# Mutating a nanobody against NapD

The target is the chaperone NapD from Hyphomicrobiales: MHEAVVISSLIVHARPAEMAVVRAAIAAMPGAEIHADDAAGRLIVVLETVSDRELTEMTTAIGAIGGVVGVNLVYHHTEGSAAKPAQPIRE

The starting nanobody, numbered sequentially along its chain, is: QVQLVESGGGLVQAGGSLRLSCAASGFTFSGSFMAWYRQAPGKEREWVAAISPRSDKTKYADSVKGRFTISRDNAKNTVYLQMNSLKPEDTAVYYCYVNSGGQYWGQGTQVTVSA

Co-folded model of the target and the binder:
Amino acid sequence: MHEAVVISSLIVHARPAEMAVVRAAIAAMPGAEIHADDAAGRLIVVLETVSDRELTEMTTAIGAIGGVVGVNLVYHHTEGSAAKPAQPIRE
Amino acid sequence: QVQLVESGGGLVQAGGSLRLSCAASGFTFSGSFMAWYRQAPGKEREWVAAISPRSDKTKYADSVKGRFTISRDNAKNTVYLQMNSLKPEDTAVYYCYVNSGGQYWGQGTQVTVSA
Repeated sequence: MHEAVVISSLIVHARPAEMAVVRAAIAAMPGAEIHADDAAGRLIVVLETVSDRELTEMTTAIGAIGGVVGVNLVYHHTEGSAAKPAQPIRE
Repeated sequence: QVQLVESGGGLVQAGGSLRLSCAASGFTFSGSFMAWYRQAPGKEREWVAAISPRSDKTKYADSVKGRFTISRDNAKNTVYLQMNSLKPEDTAVYYCYVNSGGQYWGQGTQVTVSA
């Protein structure tokens, strides 16, 4: 049985002076990926998780990073599970 | 109280191997993300490798991919870093890291790779 994969997007708000520390901490979390950040201290982080429990664990961990002042879940999408791999799609 | 105790560091010739261990206590180890960082003299601490609570996801810095392997044994509350094909640039103090209701660091173990 394939586990469902949950793809979630977060807006992470960090103090600008601590962005390097925050970026490094998120990069060290398997399943998390920084897709964008700016000088104002906002980061777009995409999480790939297999459960709502894992999503909660990861968002809690992000919120505990020194310099993070807010974490907002923008939306999430559950990818299909248990299906056979699809054939490559051309164009 | 969260405690992280690293061991296994030492002096090794280039091309050699070391296995670091981090014994953890004071938190729910099996539910926690674990990582290794390192800091060379005069440089900022940098991330090396990370592992998910159930070992189903790992991630490595580009500089160590293919040479280092992170693993964990949840029955022993221990995370490991197997370091192969060591280079002088791997010389650093290696730190165990956990985020479990906050960020925690071990005191570090020295790895020195001689040419």

All structures and outcomes described here come from computation and have not been checked by experiment.

## A50I, K57L and N99R

In the binder's CDR2, Ala50 rests on target Ala28 and Pro30, while Lys57 lies against target Pro30 and Gly31 and forms a salt bridge with target Glu54. Asn99 in CDR3 grazes target Ala64 and Ile65. How do A50I, K57L and N99R fare together?

They bring a large predicted loss, so the starting design remains the running best. No reliable pose emerges. Leucine cannot form the salt bridge, and arginine puts a charge beside nonpolar residues, so either could contribute.

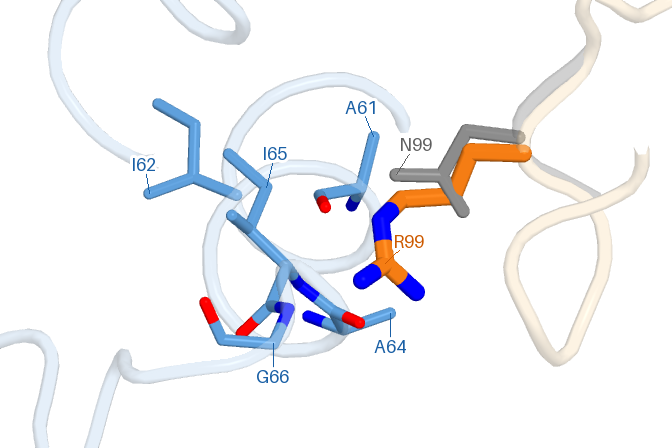
N99R laid onto the earlier pose near target Ala61, Ala64 and Ile65, with the old side chain gray, the new one orange and target residues blue. In every panel, a dashed line is a polar contact in that particular model; the discussion ignores those that don't recur across predictions.

## G31Y, F33L, G102S and Q103I

The binder's Phe33, in CDR1, covers target Pro30 and Met58. Its Gly102 brushes target Ala64, while Gly31 and Gln103 have no lasting contacts. What follows from G31Y, F33L, G102S and Q103I?

The variant is expected to be a much weaker binder, and its placement is uncertain. Leucine may cover the nonpolar patch less well than a flat ring, though the other mutations could matter too.

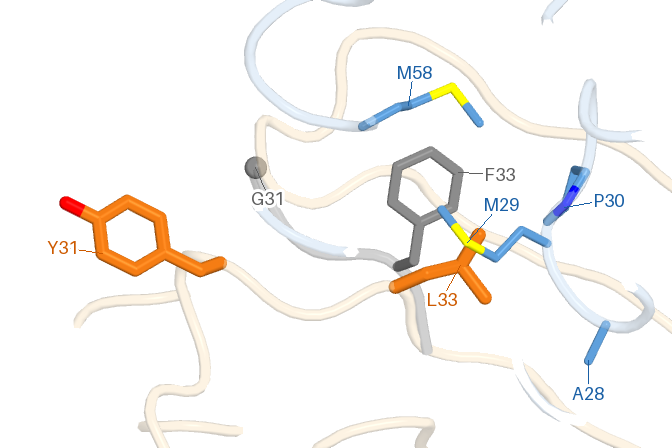
F33L and G31Y with target Ala28, Met29, Pro30 and Met58.

## I51W

Ile51 in the binder's CDR2 only skims target Pro30. Is there room for tryptophan?

I51W is predicted to be very harmful, leaving no dependable pose. This position usually points into a nanobody's core, so the bulky ring may distort the support for CDR2.

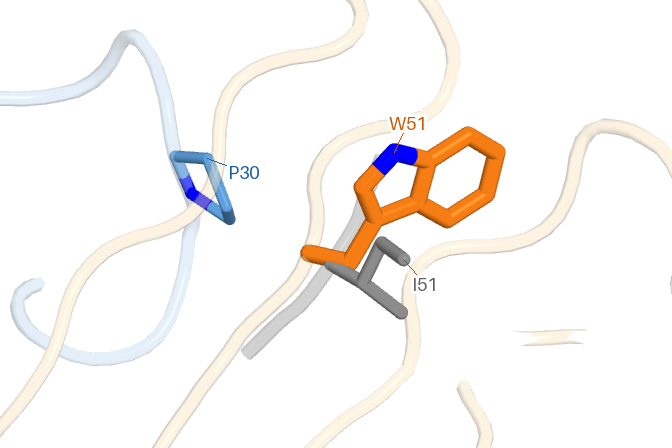
I51W laid onto the earlier pose beside target Pro30.

## F33D, I51F and T58I

The binder's Phe33 sits on target Pro30 and Met58, while its Ile51 and Thr58 lightly touch that proline. What do F33D, I51F and T58I do?

The variant ranks far lower and cannot be placed reliably. Aspartate is a poor chemical match for a nonpolar patch, and another ring at binder position 51 may add strain.

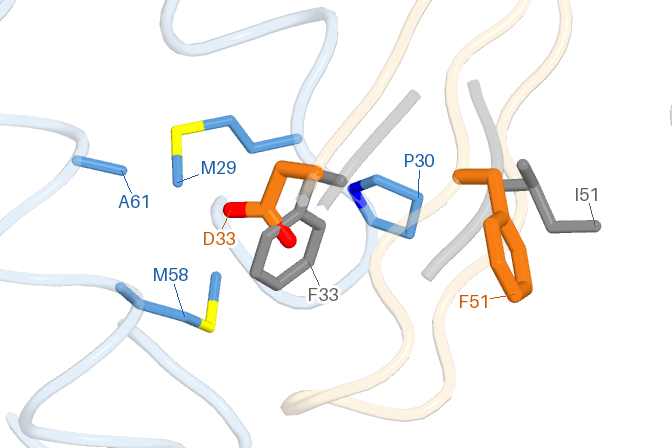
F33D and I51F laid onto the earlier pose near target Met29, Pro30, Met58 and Ala61.

## S52L

Ser52 in the binder's CDR2 makes glancing contact with target Pro30. Would leucine suit this spot?

The result is a predicted loss, without a trustworthy pose. Leucine may be too bulky here, or too nonpolar for the nearby target Glu54.

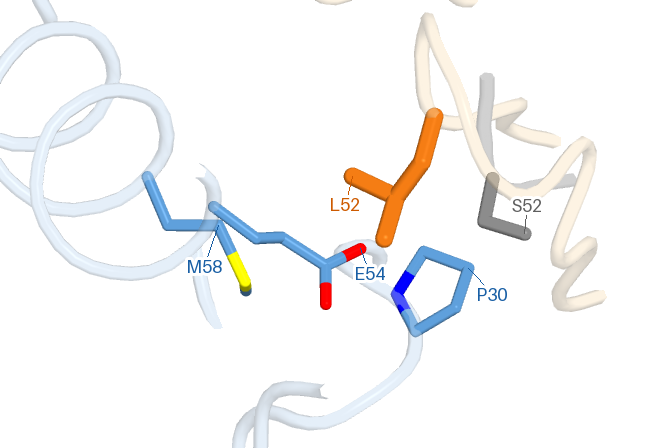
S52L with target Pro30, Glu54 and Met58.

## K57R, N99L, S100G and G102A

The binder's Lys57 touches target Pro30 and Gly31 and pairs with target Glu54. In CDR3, Asn99 and Gly102 skim target Ala64, Asn99 also reaches target Ile65, and Ser100 has no stable partner. How do K57R, N99L, S100G and G102A compare?

This variant ranks higher and becomes the running best. Arg57 keeps the proline contact and salt bridge and adds a hydrogen bond to the backbone of target Glu48. Leu99 settles on target Ala28 and Met29, Gly100 brushes the surface around target Ala61, and Ala102 makes no lasting contact.

The pose shifts, bringing binder Pro53 against target Glu57, while binder Ala50 leaves target Ala28 and binder Lys59 loses its bond to target Ala32. Arginine's extra hydrogen bonding and leucine's nonpolar fit are plausible benefits, but neither is isolated.

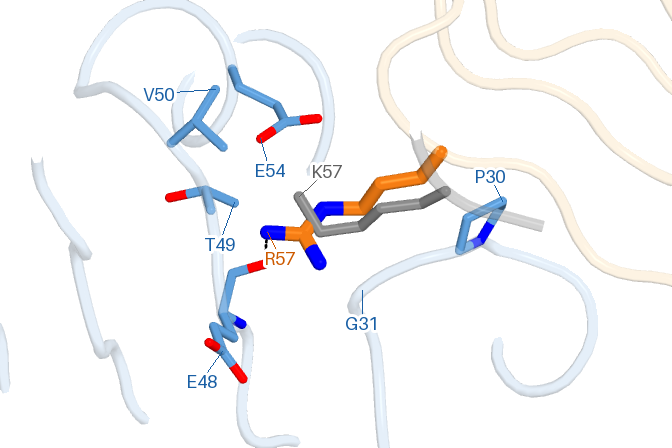
K57R with target Pro30, Gly31, Glu48 and Glu54.

## F33V and R57K

The binder's Phe33 now spans target Pro30, Glu57, Met58 and Ala61, and its Arg57 bonds to target Glu48 and Glu54. What happens with F33V and R57K?

A large loss is predicted, with no settled pose. Since lysine served in the starting design, the likelier cause is valine, which is too short to cover the same surface as the ring.

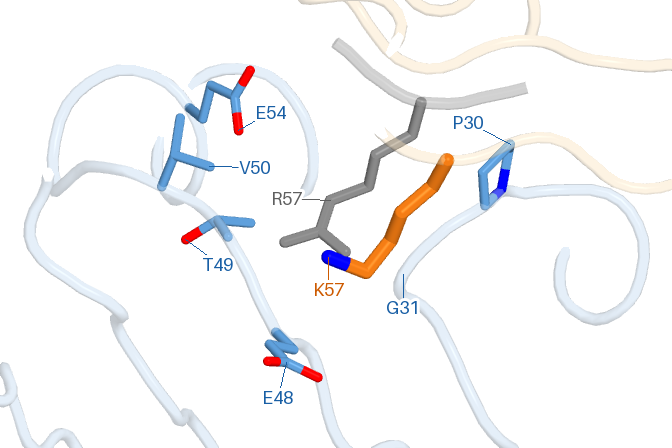
R57K with target Pro30, Gly31, Glu48 and Glu54.

## F33W, P53T and G100L

Beside the binder's Phe33, which lies across target Pro30 and Met58, its Pro53 leans on target Glu57. Its Gly100 grazes target Met29, Ala61, Ala64 and Ile65. Can the interface take F33W, P53T and G100L?

The combination is predicted to be strongly harmful, and the pose becomes uncertain. Tryptophan and leucine may crowd the interface, and removing proline may loosen CDR2.

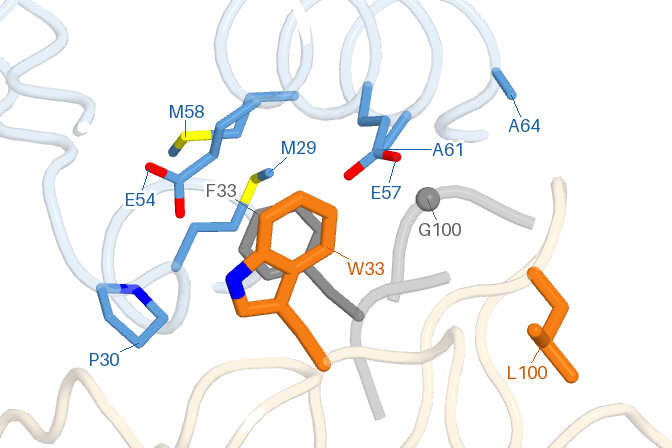
F33W and G100L with target Met29, Pro30, Met58, Ala61 and Ala64.

## F33Y and Q103E

The binder's Phe33 contacts target Pro30, Glu57, Met58 and Ala61, while Gln103 in CDR3 just reaches target Val21. What comes of F33Y and Q103E?

The pair is expected to make a stronger binder and is carried forward. Tyr33 retains most of the packing and forms a hydrogen bond to target Glu54, while binder Arg57 moves its salt bridge from that glutamate to target Glu48. Glu103 has no steady contact. Tyrosine's polar tip on a nonpolar ring is therefore the more evident explanation, although it is not tested alone.

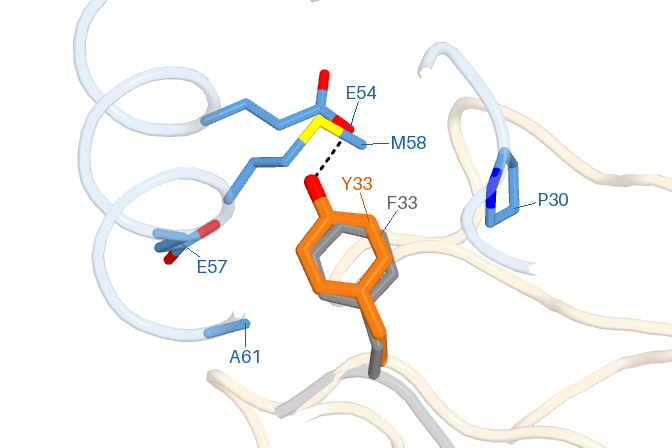
F33Y with target Pro30, Glu54, Glu57, Met58 and Ala61.

## G31Q, T58F and G101V

The binder's Gly31, Thr58 and Gly101 lightly touch target Glu57, Pro30 and Ala64, respectively. What is the effect of enlarging them with G31Q, T58F and G101V?

The variant ranks much lower. Gln31 and Val101 find no partners, and Phe58 still only skims the proline. Binder Tyr33 gains packing but loses its hydrogen bond to target Glu54, and binder Pro53 and Asp56 lose contacts. Replacing flexible glycines may disturb the loops.

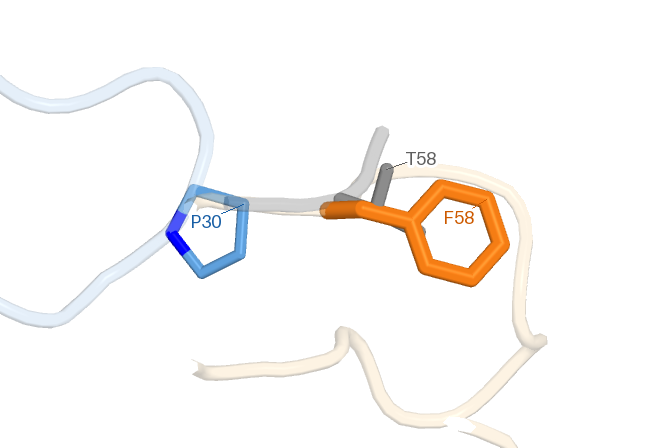
T58F beside target Pro30.

## S52N and R54S

In the binder's CDR2, Ser52 brushes target Pro30 and Glu54. Binder Arg54 forms a salt bridge with target Glu57 but also lies against the like-charged target Arg53. How do S52N and R54S turn out?

Together they give a large predicted loss. Asn52 makes only the same faint contacts, and Ser54 has no steady partner. Despite some new contacts elsewhere, binder Tyr33 loses its bond to target Glu54, and binder Pro53 and Asp56 lose packing. In this setting, little seems to replace the missing salt bridge.

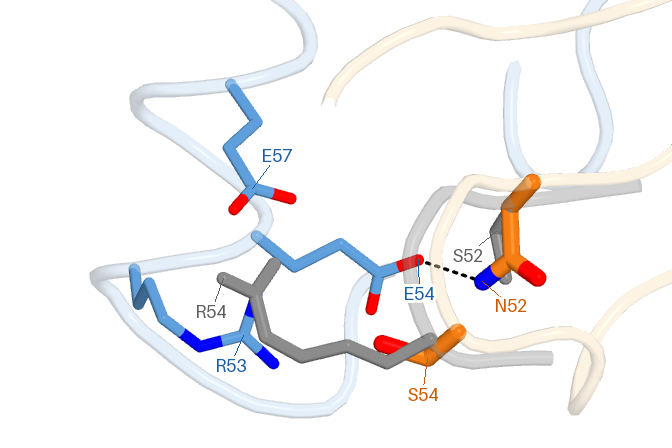
R54S and S52N with target Arg53, Glu54 and Glu57.

## M34P, S52N and D56S

The binder's Met34 has no regular target contact, and its Ser52 grazes target Pro30 and Glu54. Its Asp56 rests on target Val50, close to the negative charge of target Glu54. What about M34P, S52N and D56S?

This set is predicted to be helpful and becomes the running best. Asn52 now forms a hydrogen bond to target Glu54, while Pro34 and Ser56 make no stable contacts. Binder Tyr33 trades target Pro30 for Met29 and Ala61, binder Lys59 bonds to the backbone of target Met29, and binder Leu99 leaves target Ala28.

Removing aspartate may relieve repulsion and let asparagine engage the glutamate, as it does not in the preceding variant. The contacts do not reveal the role of Pro34.

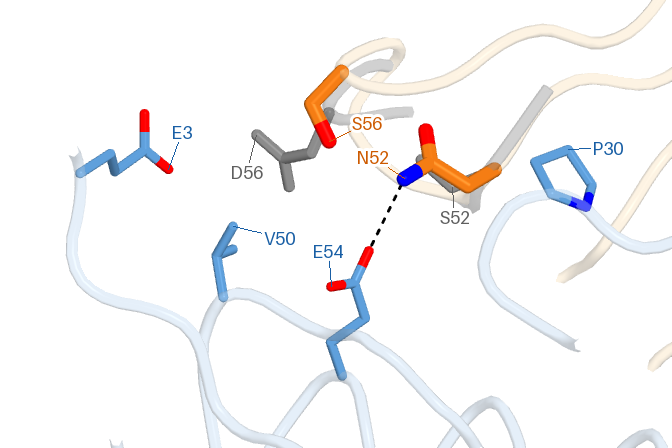
S52N and D56S with target Pro30, Val50 and Glu54.

## G31R, L99M and E103V

The binder's Leu99 now nestles among target Met29, Ala61, Ala64 and Ile65. Its Glu103 lies on target Ile65 and bonds to the backbone of target Gly66, while its Gly31 skims target Glu57. Where do G31R, L99M and E103V lead?

They are expected to give a far weaker binder. The pose shifts, with Met99 leaving target Ala61 and Ala64 and reaching Ala25. Val103 lacks the backbone bond, Arg31 finds no partner, and binder Tyr33 comes off target Met58. Losing the CDR3 anchors may let the nanobody slide.

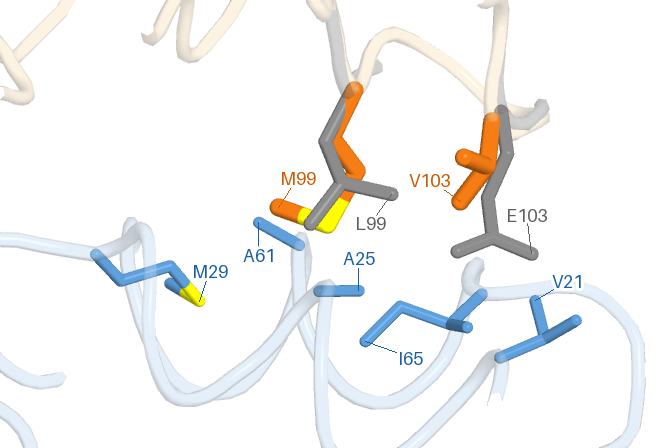
L99M and E103V, with the old binder laid onto the new pose near target Ala25, Met29, Ala61 and Ile65.

## T58Y, L99F, A102V and E103L

The binder's Leu99 and Glu103 both contact target Ile65, with Glu103 also bonding to target Gly66. Its Thr58 and Ala102 just touch target Pro30 and Ala64, respectively. How do T58Y, L99F, A102V and E103L perform?

The predicted loss is large, and no clear pose remains. Leu103 cannot make a side-chain hydrogen bond, and the added bulk may crowd CDR3.

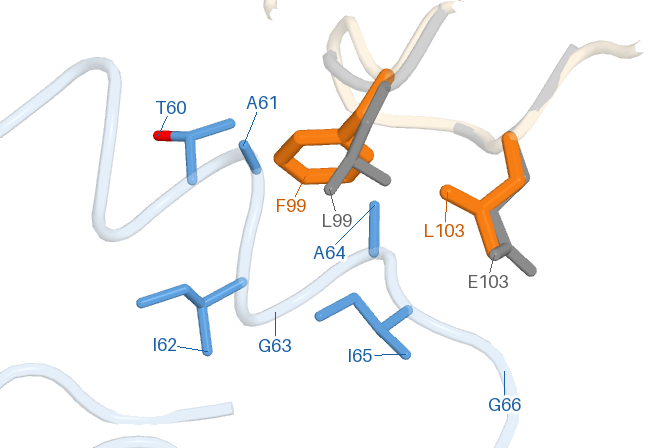
L99F and E103L laid onto the earlier pose near target Ala61, Ala64, Ile65 and Gly66.

## G31A, Y33F and R57K

The binder's Gly31 grazes target Glu57, and its Tyr33 covers target Met29, Met58 and Ala61. Its Arg57 lies on target Pro30 and pairs with target Glu48. What do G31A, Y33F and R57K change?

They are predicted to be harmless, ranking about level with the running best, which stays in place. Ala31 packs against target Glu57, Phe33 covers much the same patch as tyrosine, and Lys57 keeps the salt bridge. The ring and the positive charge seem to matter more than the exact residues, though small effects could cancel.

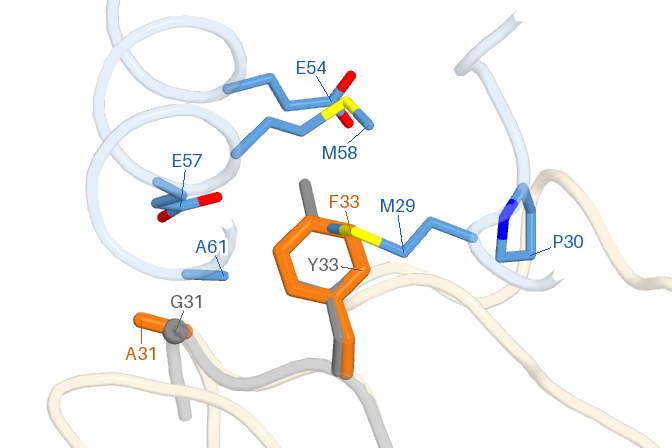
Y33F and G31A with target Met29, Glu57, Met58 and Ala61.

## Y33N, A50S, I51V and G100Y

The binder's Tyr33 lies on target Met29, Met58 and Ala61. Its Ala50 rests on target Pro30, which Ile51 grazes, and its Gly100 skims target Thr60, Ala61 and Ala64. What results from Y33N, A50S, I51V and G100Y?

The variant ranks far lower, with no credible pose. Asparagine and serine put polar groups against nonpolar surfaces, and Tyr100 may not fit so near the target's helix.

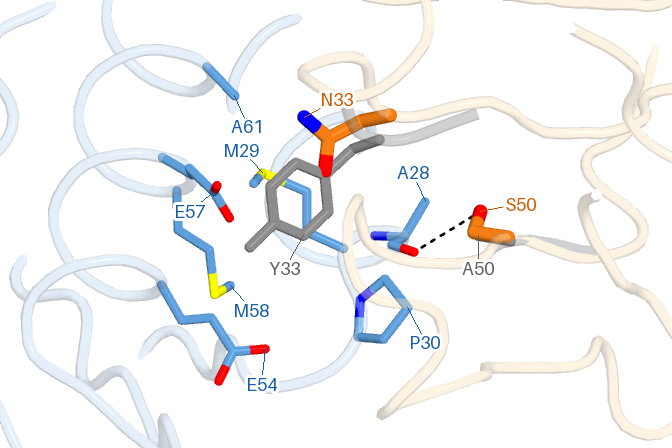
Y33N and A50S with target Met29, Pro30, Met58 and Ala61.

## L99D and G100N

The binder's Leu99 sits among target Met29, Ala61, Ala64 and Ile65, with its Gly100 brushing the same alanines. How does this patch respond to L99D and G100N?

The pair is predicted to be very harmful, and the binder cannot be reliably positioned. Burying aspartate among nonpolar residues is probably costly, and asparagine may need more room than glycine leaves.

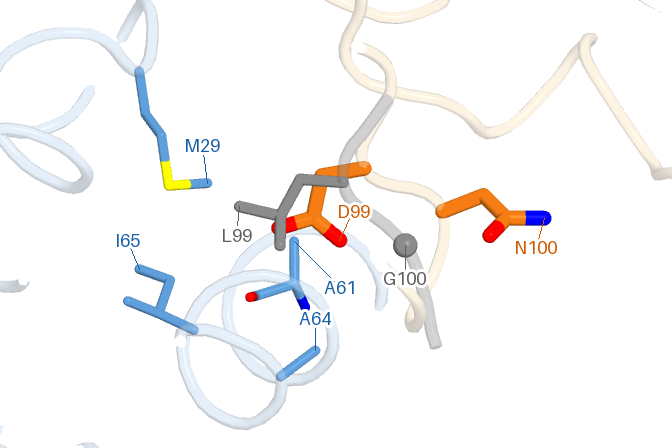
L99D and G100N with target Met29, Ala61, Ala64 and Ile65.

## R54S

The binder's Arg54 still forms a salt bridge with target Glu57 while sitting near the positive target Arg53. What does R54S do on its own?

It yields a predicted gain and is carried forward. Ser54 merely brushes target Val50, so relief from repulsion may outweigh the lost salt bridge. The same mutation fared poorly alongside S52N before M34P and D56S were present. Perhaps the arginine was useful while it offset the negative charge of binder Asp56.

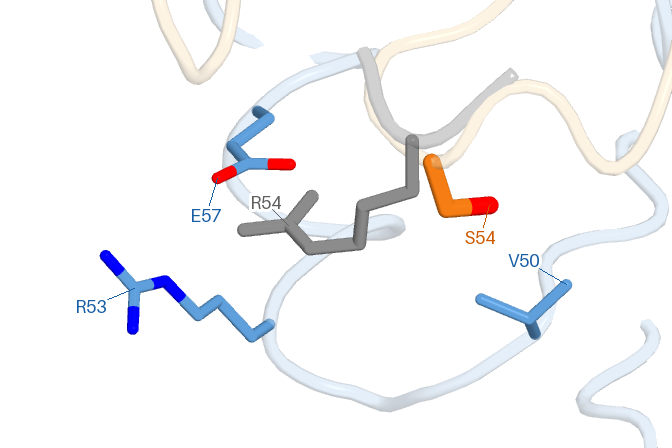
R54S with target Val50, Arg53 and Glu57.

## L99F

The binder's Leu99 fills the space between target Met29, Ala61, Ala64 and Ile65. How does phenylalanine compare when nothing else changes?

L99F is expected to make a much weaker binder. Phe99 keeps target Ala61 and Ile65 and reaches Ala25, but leaves Met29 and Ala64. The pose shifts toward target Ala24 and Ala28, and binder Tyr33 loses its contacts with target Glu54, Glu57 and Met58. The ring seems too large to fit without moving the rest of the interface.

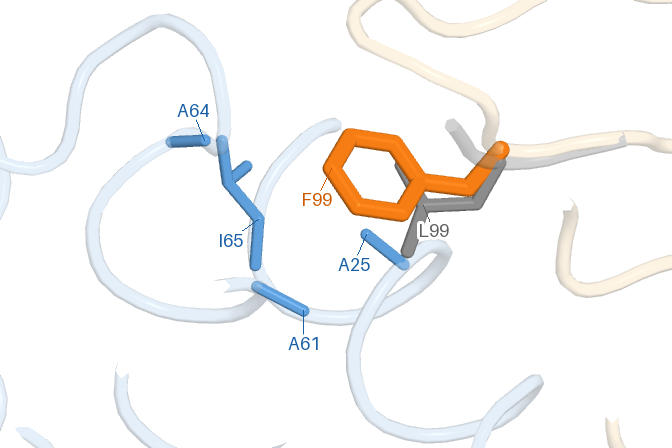
L99F, with the old binder laid onto the new pose near target Ala25, Ala61, Ala64 and Ile65.

## The final design

The best design overall carries F33Y, M34P, S52N, R54S, D56S, K57R, N99L, S100G, G102A and Q103E. It ranks far above the starting nanobody, and its interface is predicted with confidence.

Its sequence is: QVQLVESGGGLVQAGGSLRLSCAASGFTFSGSYPAWYRQAPGKEREWVAAINPSSSRTKYADSVKGRFTISRDNAKNTVYLQMNSLKPEDTAVYYCYVLGGAEYWGQGTQVTVSA

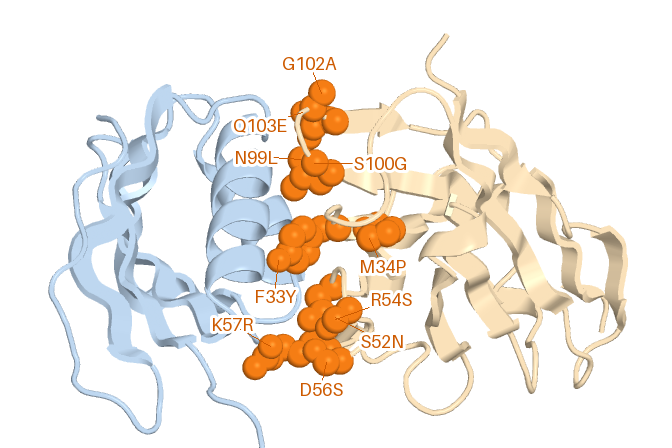
The final complex, with the target pale blue, the binder pale orange and the side chains that differ from the start as orange spheres.

## What NapD wants from a binder

The predictions favor close nonpolar packing between the target's Met29–Pro30 loop and the helix bearing Met58 and Ala61. Binder position 33 suits tyrosine or phenylalanine, and position 99 suits leucine, which also reaches target Ala64 and Ile65. Binder Trp47, from the framework, and Ala50 cover target Ala28 and Pro30, respectively.

Polar partners surround this patch. Binder Tyr33 and Asn52 form hydrogen bonds to target Glu54, which binder Pro53 packs against, and arginine or lysine at binder position 57 pairs with target Glu48. Binder Lys59 bonds to the backbone of target Ala27 and Ala32, and binder Glu103 to that of target Gly66. Serines at binder positions 54 and 56 avoid placing like charges near target Arg53 and Glu54, though the benefit at 54 depends on its surroundings.

The predictions most clearly disfavor tryptophan at binder position 51, leucine at 52 and phenylalanine at 99, each tested alone. Combined mutations also suggest avoiding the loss of the ring at 33, a charge at 99, and larger replacements for the glycines at 100 and 101.